User: The target is a T9SS type A sorting domain-containing protein from Salinibacter ruber, possibly just one domain of it, and the binder is a nanobody.

Target: MGTYPNPVQSQATVRYTLTEQQEVTLRLCDMLGRQVRTVLNEEQAGRHERTLDAGSLPSGVYFLQLRSNGQTRTQKLTVVR

Starting nanobody: QVQLQESGGGLVQAGGSLRLSCAASGRTSGIDTWAWFRQTPGKEREFVAAIDYVINKPLYADSVKGRLTISRGNAKNTVSLQMNVLKPDDTAVYYCAALEVTGYGFSIYWGQGTQVTVSS

Predicted complex (target, then binder):
């Protein structure tokens, strides 16, 4: 999973690849562990790019979590204004 | 694990300055981001500032931009918060936090907090 730009001001692109059709959850959390966004929750396979709109988020440090097939991938996302 | 100790809090008049410090002990090799939060009674902790310790790149909440400065401290594994032109609204318990991120998750370590009181 890759995310750019990072730091982000308004929009970030999230890239990931799934080897088989499976349930995928992509969510954004703050440093207090609160989920601030559900970016997607659906069945998917293959290579994907998603746009994350960070323009409404306060400046801060966030965590982007991709959960699929019982595994979790985490990336730090820094939002600047 | 990682233990954090804040210092530098106290009572100050409006318009004054304080410098908070946070020292880390224990296993710090995985820590790449340090932060300050603050909390008033009855409210959730509020983000104040963060710094990427390796590249020394700061980030601020809009409410404190221009008045508060986060930086690496002079001692190893320390971070500081210079607080200028303090207002009564800055009265809070200030918490240091350290962030460890892996490809599989994250851990956040918190200090015990230091009280900052700004009198009018």
């Amino acid at each position: 999973m890759g995310t750019y730009p990072n730091p982000v001001q308004s929009q970030a692109t999230v890239r990931y690849t799934l080897t088989e059709q499976q349930e995928v959850t992509l969510r954004l959390c703050d440093m207090l562990g609160r989920q601030v966004r559900t970016v997607l929750n659906e069945e998917q396979a293959g290579r994907h790019e998603r746009t994350l709109d960070a323009g409404s988020l306060p400046s801060g440090v966030y965590f982007l979590q991709l959960r699929s097939n019982g595994q979790t991938r985490t990336q730090k996302l820094t939002v600047v204004r | 694990q990682v233990q954090l100790q804040e210092s530098g809090g106290g009572l100050v008049q409006a318009g004054g300055s304080l410098r908070l410090s946070c020292a880390a002990s224990g296993r710090t090799s995985g820590i790449d981001t340090w932060a300050w939060f603050r909390q008033t009674p009855g409210k959730e902790r509020e983000f104040v500032a963060a710094i990427d310790y390796v590249i020394n790149k700061p980030l601020y909440a809009d409410s404190v931009k221009g008045r508060l400065t986060i930086s690496r401290g002079n001692a190893k594994n320390t971070v500081s918060l210079q607080m200028n032109v303090l207002k009564p609204d800055d009265t809070a318990v200030y918490y240091c936090a350290a962030l460890e991120v892996t490809g599989y998750g994250f851990s956040i370590y918190w200090g015990q907090g230091t009280q900052v009181t700004v009198s009018s």

What is the site like?

Reply: It is a face of strands and adjoining loops. The target's Met31, Leu32 and Phe63 form a hydrophobic patch, with positively charged Arg34, Arg73 and Lys76 also at the interface. Numbering is sequential along each chain. All structures and outcomes here are computed, not measured. Each variant is compared with its parent, the best design so far.

User: In the nanobody, Asp32 in CDR1 forms a salt bridge with the target's Lys76, and Leu99 in CDR3 rests on its Phe63. What do D32N and L99R do?

Reply: Predicted binding is far weaker, with no reliable pose. Removing an ion pair or pushing a charge into the hydrophobic patch could each be responsible.

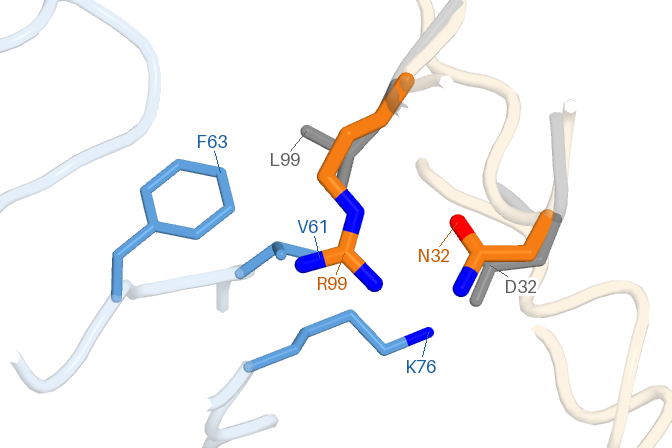
L99R and D32N overlaid on the parent's pose near the target's Phe63 and Lys76, with old side chains gray, new ones orange and target residues blue. The close-ups each come from a single predicted structure, whose polar contacts are dashed; some don't hold up in repeat predictions, and the text doesn't count them.

User: What about A50I, L59H and G105L? In CDR2, Ala50 grazes the target's Val61 and Leu59 contacts its Gly60 and Val80, while CDR3's Gly105 makes a backbone hydrogen bond to its Thr74.

Reply: Predicted affinity decreases sharply, and the pose is uncertain. Added bulk or polarity may disrupt the fit, but no single mutation can be blamed.

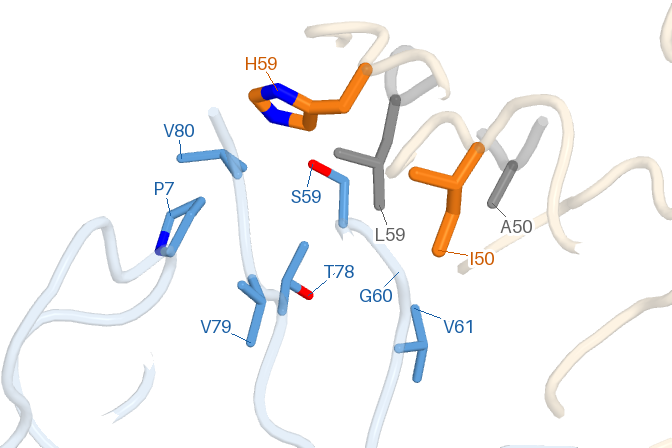
L59H and A50I near the target's Gly60, Val61 and Val80.

User: D32H replaces Lys76's partner, and Y104F alters a CDR3 ring lying against the target's Arg73. What happens?

Reply: Predicted binding is about the same. His32 has no stable contact, and Phe104 only brushes the target's Thr72 and Thr74, so both original contacts seem dispensable.

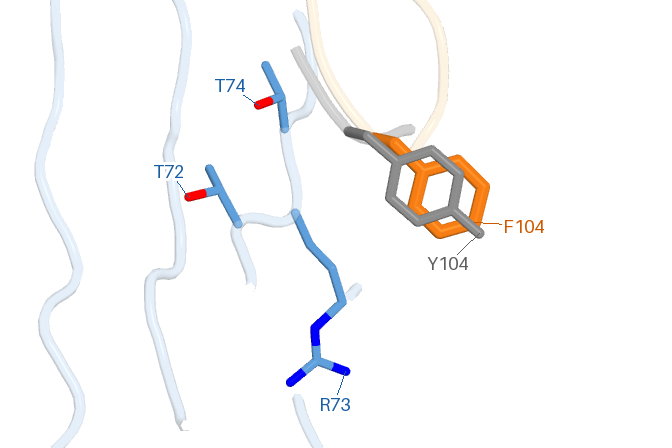
Y104F beside the target's Thr72, Arg73 and Thr74.

User: And D52E with G105T? CDR2's Asp52 scarcely reaches Lys76, and Gly105 bonds to Thr74.

Reply: Predicted affinity holds steady. The longer Glu52 pairs with Lys76 and hydrogen-bonds to the target's Thr78, while Tyr104 takes over the bond to Thr74. The binder's Val101 leaves Phe63, perhaps offsetting the gains.

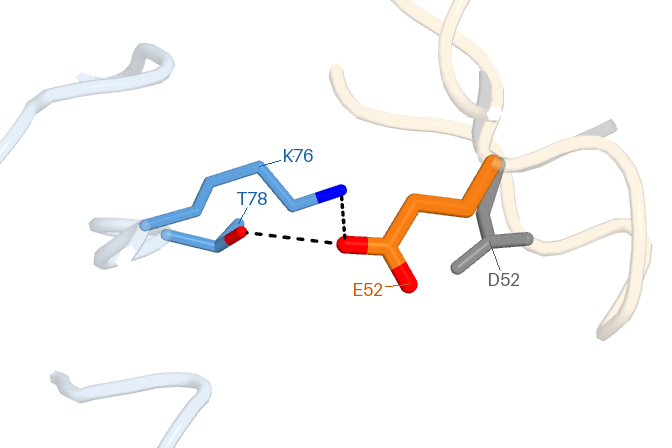
D52E with the target's Lys76 and Thr78.

User: How do L59I and V101I fare, with Leu59 on Gly60 and Val80, and CDR3's Val101 on Phe63?

Reply: The modelled interface is no better or worse. Ile59 touches the target's Ser59, Thr78 and Val80, and Ile101 adds Lys76. Similar hydrophobic shapes appear interchangeable here.

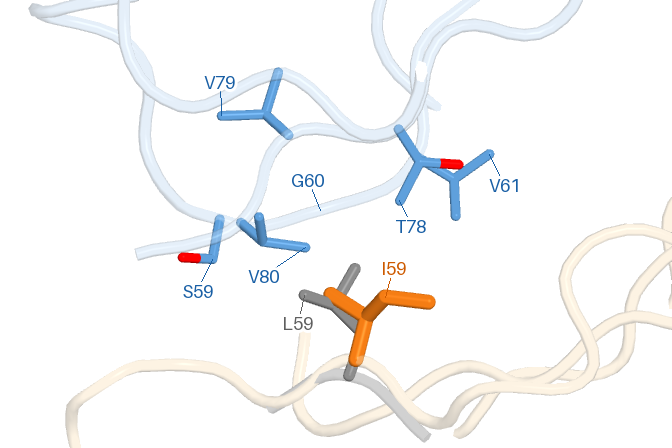
L59I near the target's Ser59, Thr78 and Val80.

User: What if L59A shortens that leucine and Y104L removes the ring on Arg73?

Reply: Predicted binding barely changes. Both new residues touch the target only lightly, and Val101 shifts from Phe63 to Lys76. Neither original side chain looks essential.

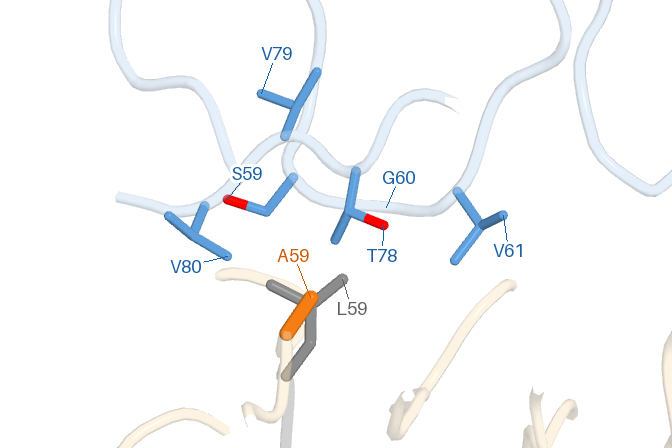
L59A near the target's Gly60, Thr78 and Val80.

User: Suppose L59I comes with G105M, at the same contacts with Gly60, Val80 and Thr74?

Reply: Predicted affinity stays level. Ile59 again meets Ser59, Thr78 and Val80. Met105 hardly touches Thr74, but Tyr104 supplies a backbone bond, which may compensate.

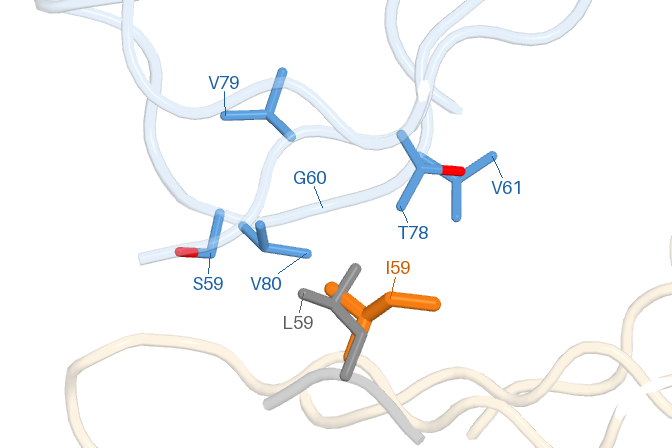
L59I among the target's Ser59, Gly60 and Val80.

User: In CDR3, Gly103 bonds backbone to backbone with Thr74, and Ile108 covers Met31 and Phe63. What comes of G103E and I108V?

Reply: The modelled interface improves, and this variant becomes the parent. Glu103 keeps the backbone bond and adds a salt bridge to Arg73, while Val108 retains Met31. Charge pairing plausibly helps, though neither mutation is tested alone.

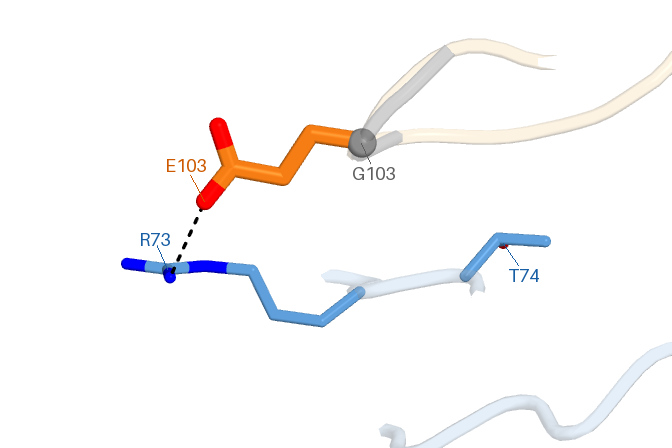
G103E with the target's Arg73 and Thr74.

User: What about V54D, P58T and F106Y? CDR2's Val54 and Pro58 have no stable contacts, and CDR3's Phe106 lies on the target's Phe63 and Gln65.

Reply: Predicted affinity increases, so all three carry forward. Asp54 forms a salt bridge with Lys76, Tyr106 keeps both ring contacts, and Thr58 stays uninvolved. The binder's Asp52 also bonds to Thr78, and its Lys57 meets the target's Pro7. Extra negative charge beside Lys76 is one likely contributor.

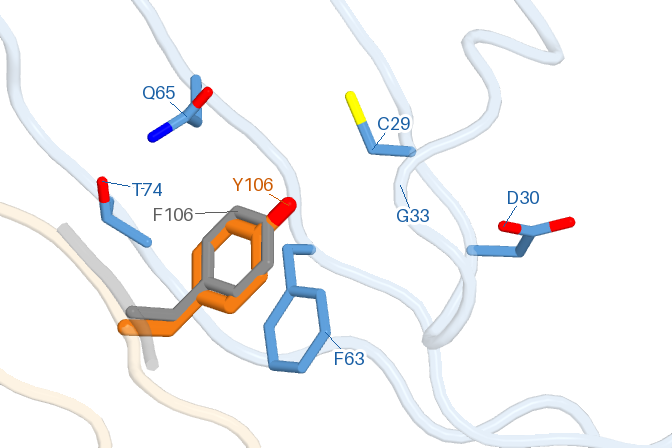
F106Y beside the target's Phe63, Gln65 and Thr74.

User: And D32S with W34M, changing Lys76's partner and a CDR1 tryptophan without lasting target contacts?

Reply: Predicted binding is essentially unchanged. Ser32 hydrogen-bonds to Lys76, apparently an adequate substitute, and Met34 makes no stable contact either.

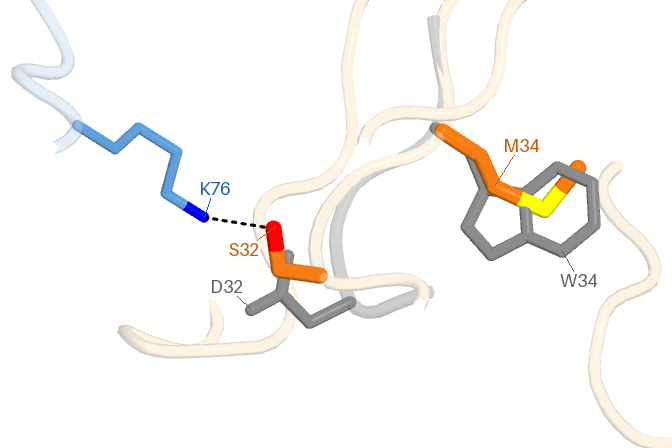
D32S and W34M with the target's Lys76.

User: CDR1's Thr33 hydrogen-bonds to Lys76. What does T33V do alongside W34M?

Reply: Predicted affinity is similar. Val33, lacking a hydroxyl, rests against Lys76 instead, and Asp32's salt bridge disappears. Asp54 may be enough to satisfy the lysine.

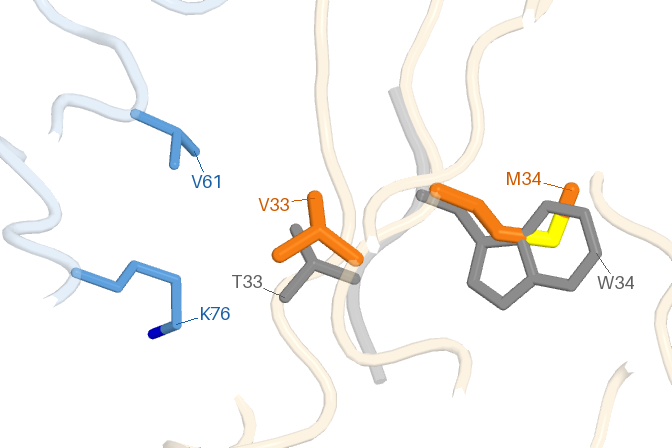
T33V and W34M with the target's Val61 and Lys76.

User: What if T33V comes with S107T, at a CDR3 serine with no regular target contact?

Reply: The modelled interface does about as well as the parent's. Val33 again leans on Lys76, Asp32's bridge is lost, and Thr107 finds no partner. Thr33's hydroxyl appears optional.

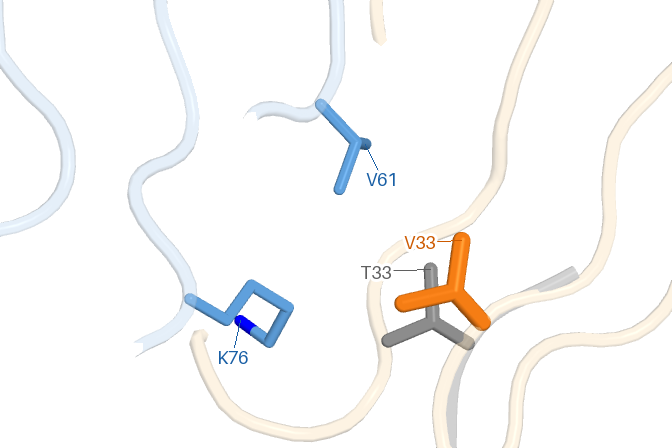
T33V near the target's Val61 and Lys76.

User: Consider D54Y, A97R and T102R. Asp54 pairs with Lys76, while CDR3's Ala97 and Thr102 skim Met31 and Thr74, respectively.

Reply: Together they are predicted to impair binding severely, leaving no dependable pose. Losing an acid and adding two arginines probably clashes with this positively charged site.

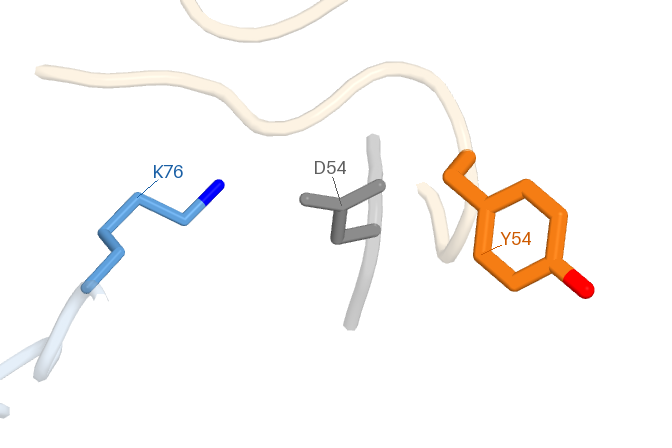
D54Y overlaid on the parent's pose, with the target's Lys76.

User: What happens when D32S and T33V change both CDR1 partners of Lys76?

Reply: Predicted binding stays much the same. Ser32 barely reaches the lysine, Val33 lies against it, and some hydrophobic contacts lapse. CDR2's acids may make these polar links redundant.

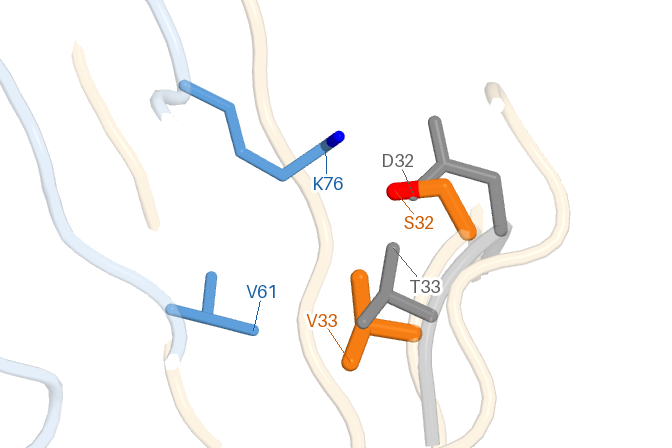
T33V and D32S near the target's Val61 and Lys76.

User: How about A50L and Y106S, where Ala50 grazes Val61 and Tyr106 covers Phe63 and Gln65?

Reply: Predicted affinity is much lower. Leu50 presses on Gly60 and Val61, the binder's Phe47 loses Gly60, and Ser106 keeps only Phe63. Crowding at 50, the missing ring, or both could explain it.

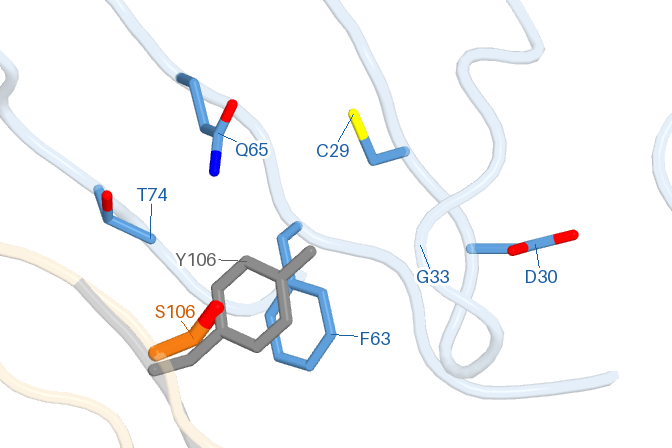
Y106S near the target's Phe63 and Gln65.

User: And D32W with A50Y, at those contacts with Lys76 and Val61?

Reply: The modelled interface deteriorates greatly. Trp32 has no stable contact. Tyr50 meets Val61, but Asp52 loses Thr78 and Asp54 loses Lys76. Since other replacements at 32 are tolerated, bulk at 50 may be displacing CDR2.

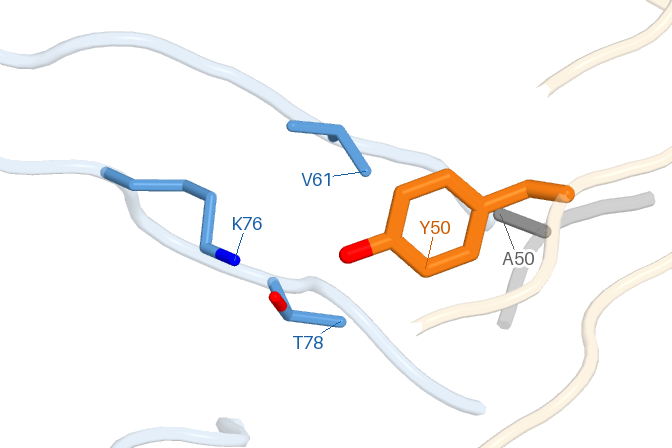
A50Y with the target's Val61, Lys76 and Thr78.

User: What do K57L and L99A do? Lys57 touches Pro7, and Leu99 touches Phe63 and Lys76.

Reply: Predicted binding is stronger, and both are kept. Leu57 stays on Pro7 and Ala99 on Phe63, while Thr33 gains Val61, Asp52 packs against Lys76, and Leu59 regains Val80. Shedding a positive charge and trimming bulk may let the surfaces settle closer.

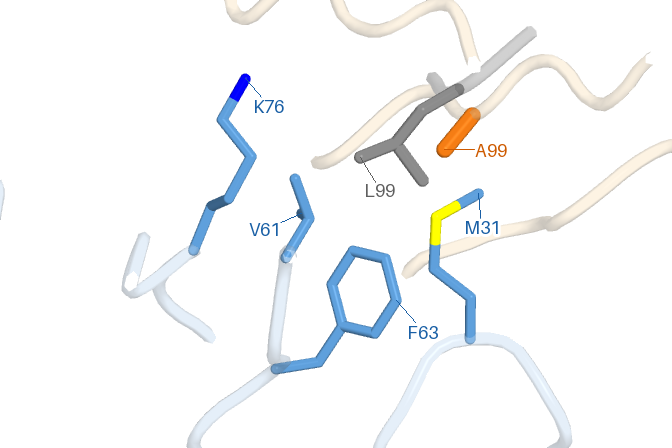
L99A near the target's Val61, Phe63 and Lys76.

User: Which design is best overall?

Reply: That variant, which carries V54D, K57L, P58T, L99A, G103E, F106Y and I108V. Its predicted binding is far stronger than the starting design's, and its interface is modelled with confidence.

Final nanobody: QVQLQESGGGLVQAGGSLRLSCAASGRTSGIDTWAWFRQTPGKEREFVAAIDYDINLTLYADSVKGRLTISRGNAKNTVSLQMNVLKPDDTAVYYCAAAEVTEYGYSVYWGQGTQVTVSS

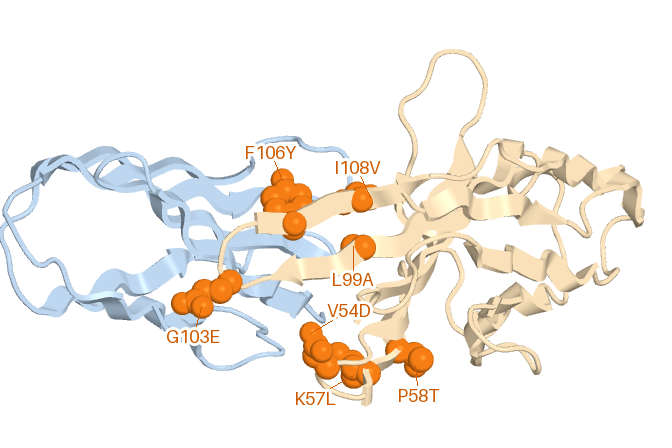
The final complex, with the target pale blue, the binder pale orange and changed side chains as orange spheres.

User: So what does this target want from a binder?

Reply: The predictions favor acids around the target's Lys76, supplied by the binder's Asp32, Asp52 and Asp54, though Asp32 is replaceable. Glu103 holds Thr74 through its backbone, but its bridge to Arg73 does not persist in the final model.

They also favor hydrophobic cover for Phe63, from small Ala99, Val101 and Val108 plus a ring at 106, and for Pro7, from Ile55 and Leu57. The framework, never mutated, contributes Phe37 on Met31 and Leu32, Trp110 on Leu32, and Glu44 paired with Arg34. Positions 33, 59 and 104 tolerate several side chains.

The changes to avoid appear to be arginines in CDR3, bulk at 50 and loss of the ring at 106, although each is seen only alongside other mutations.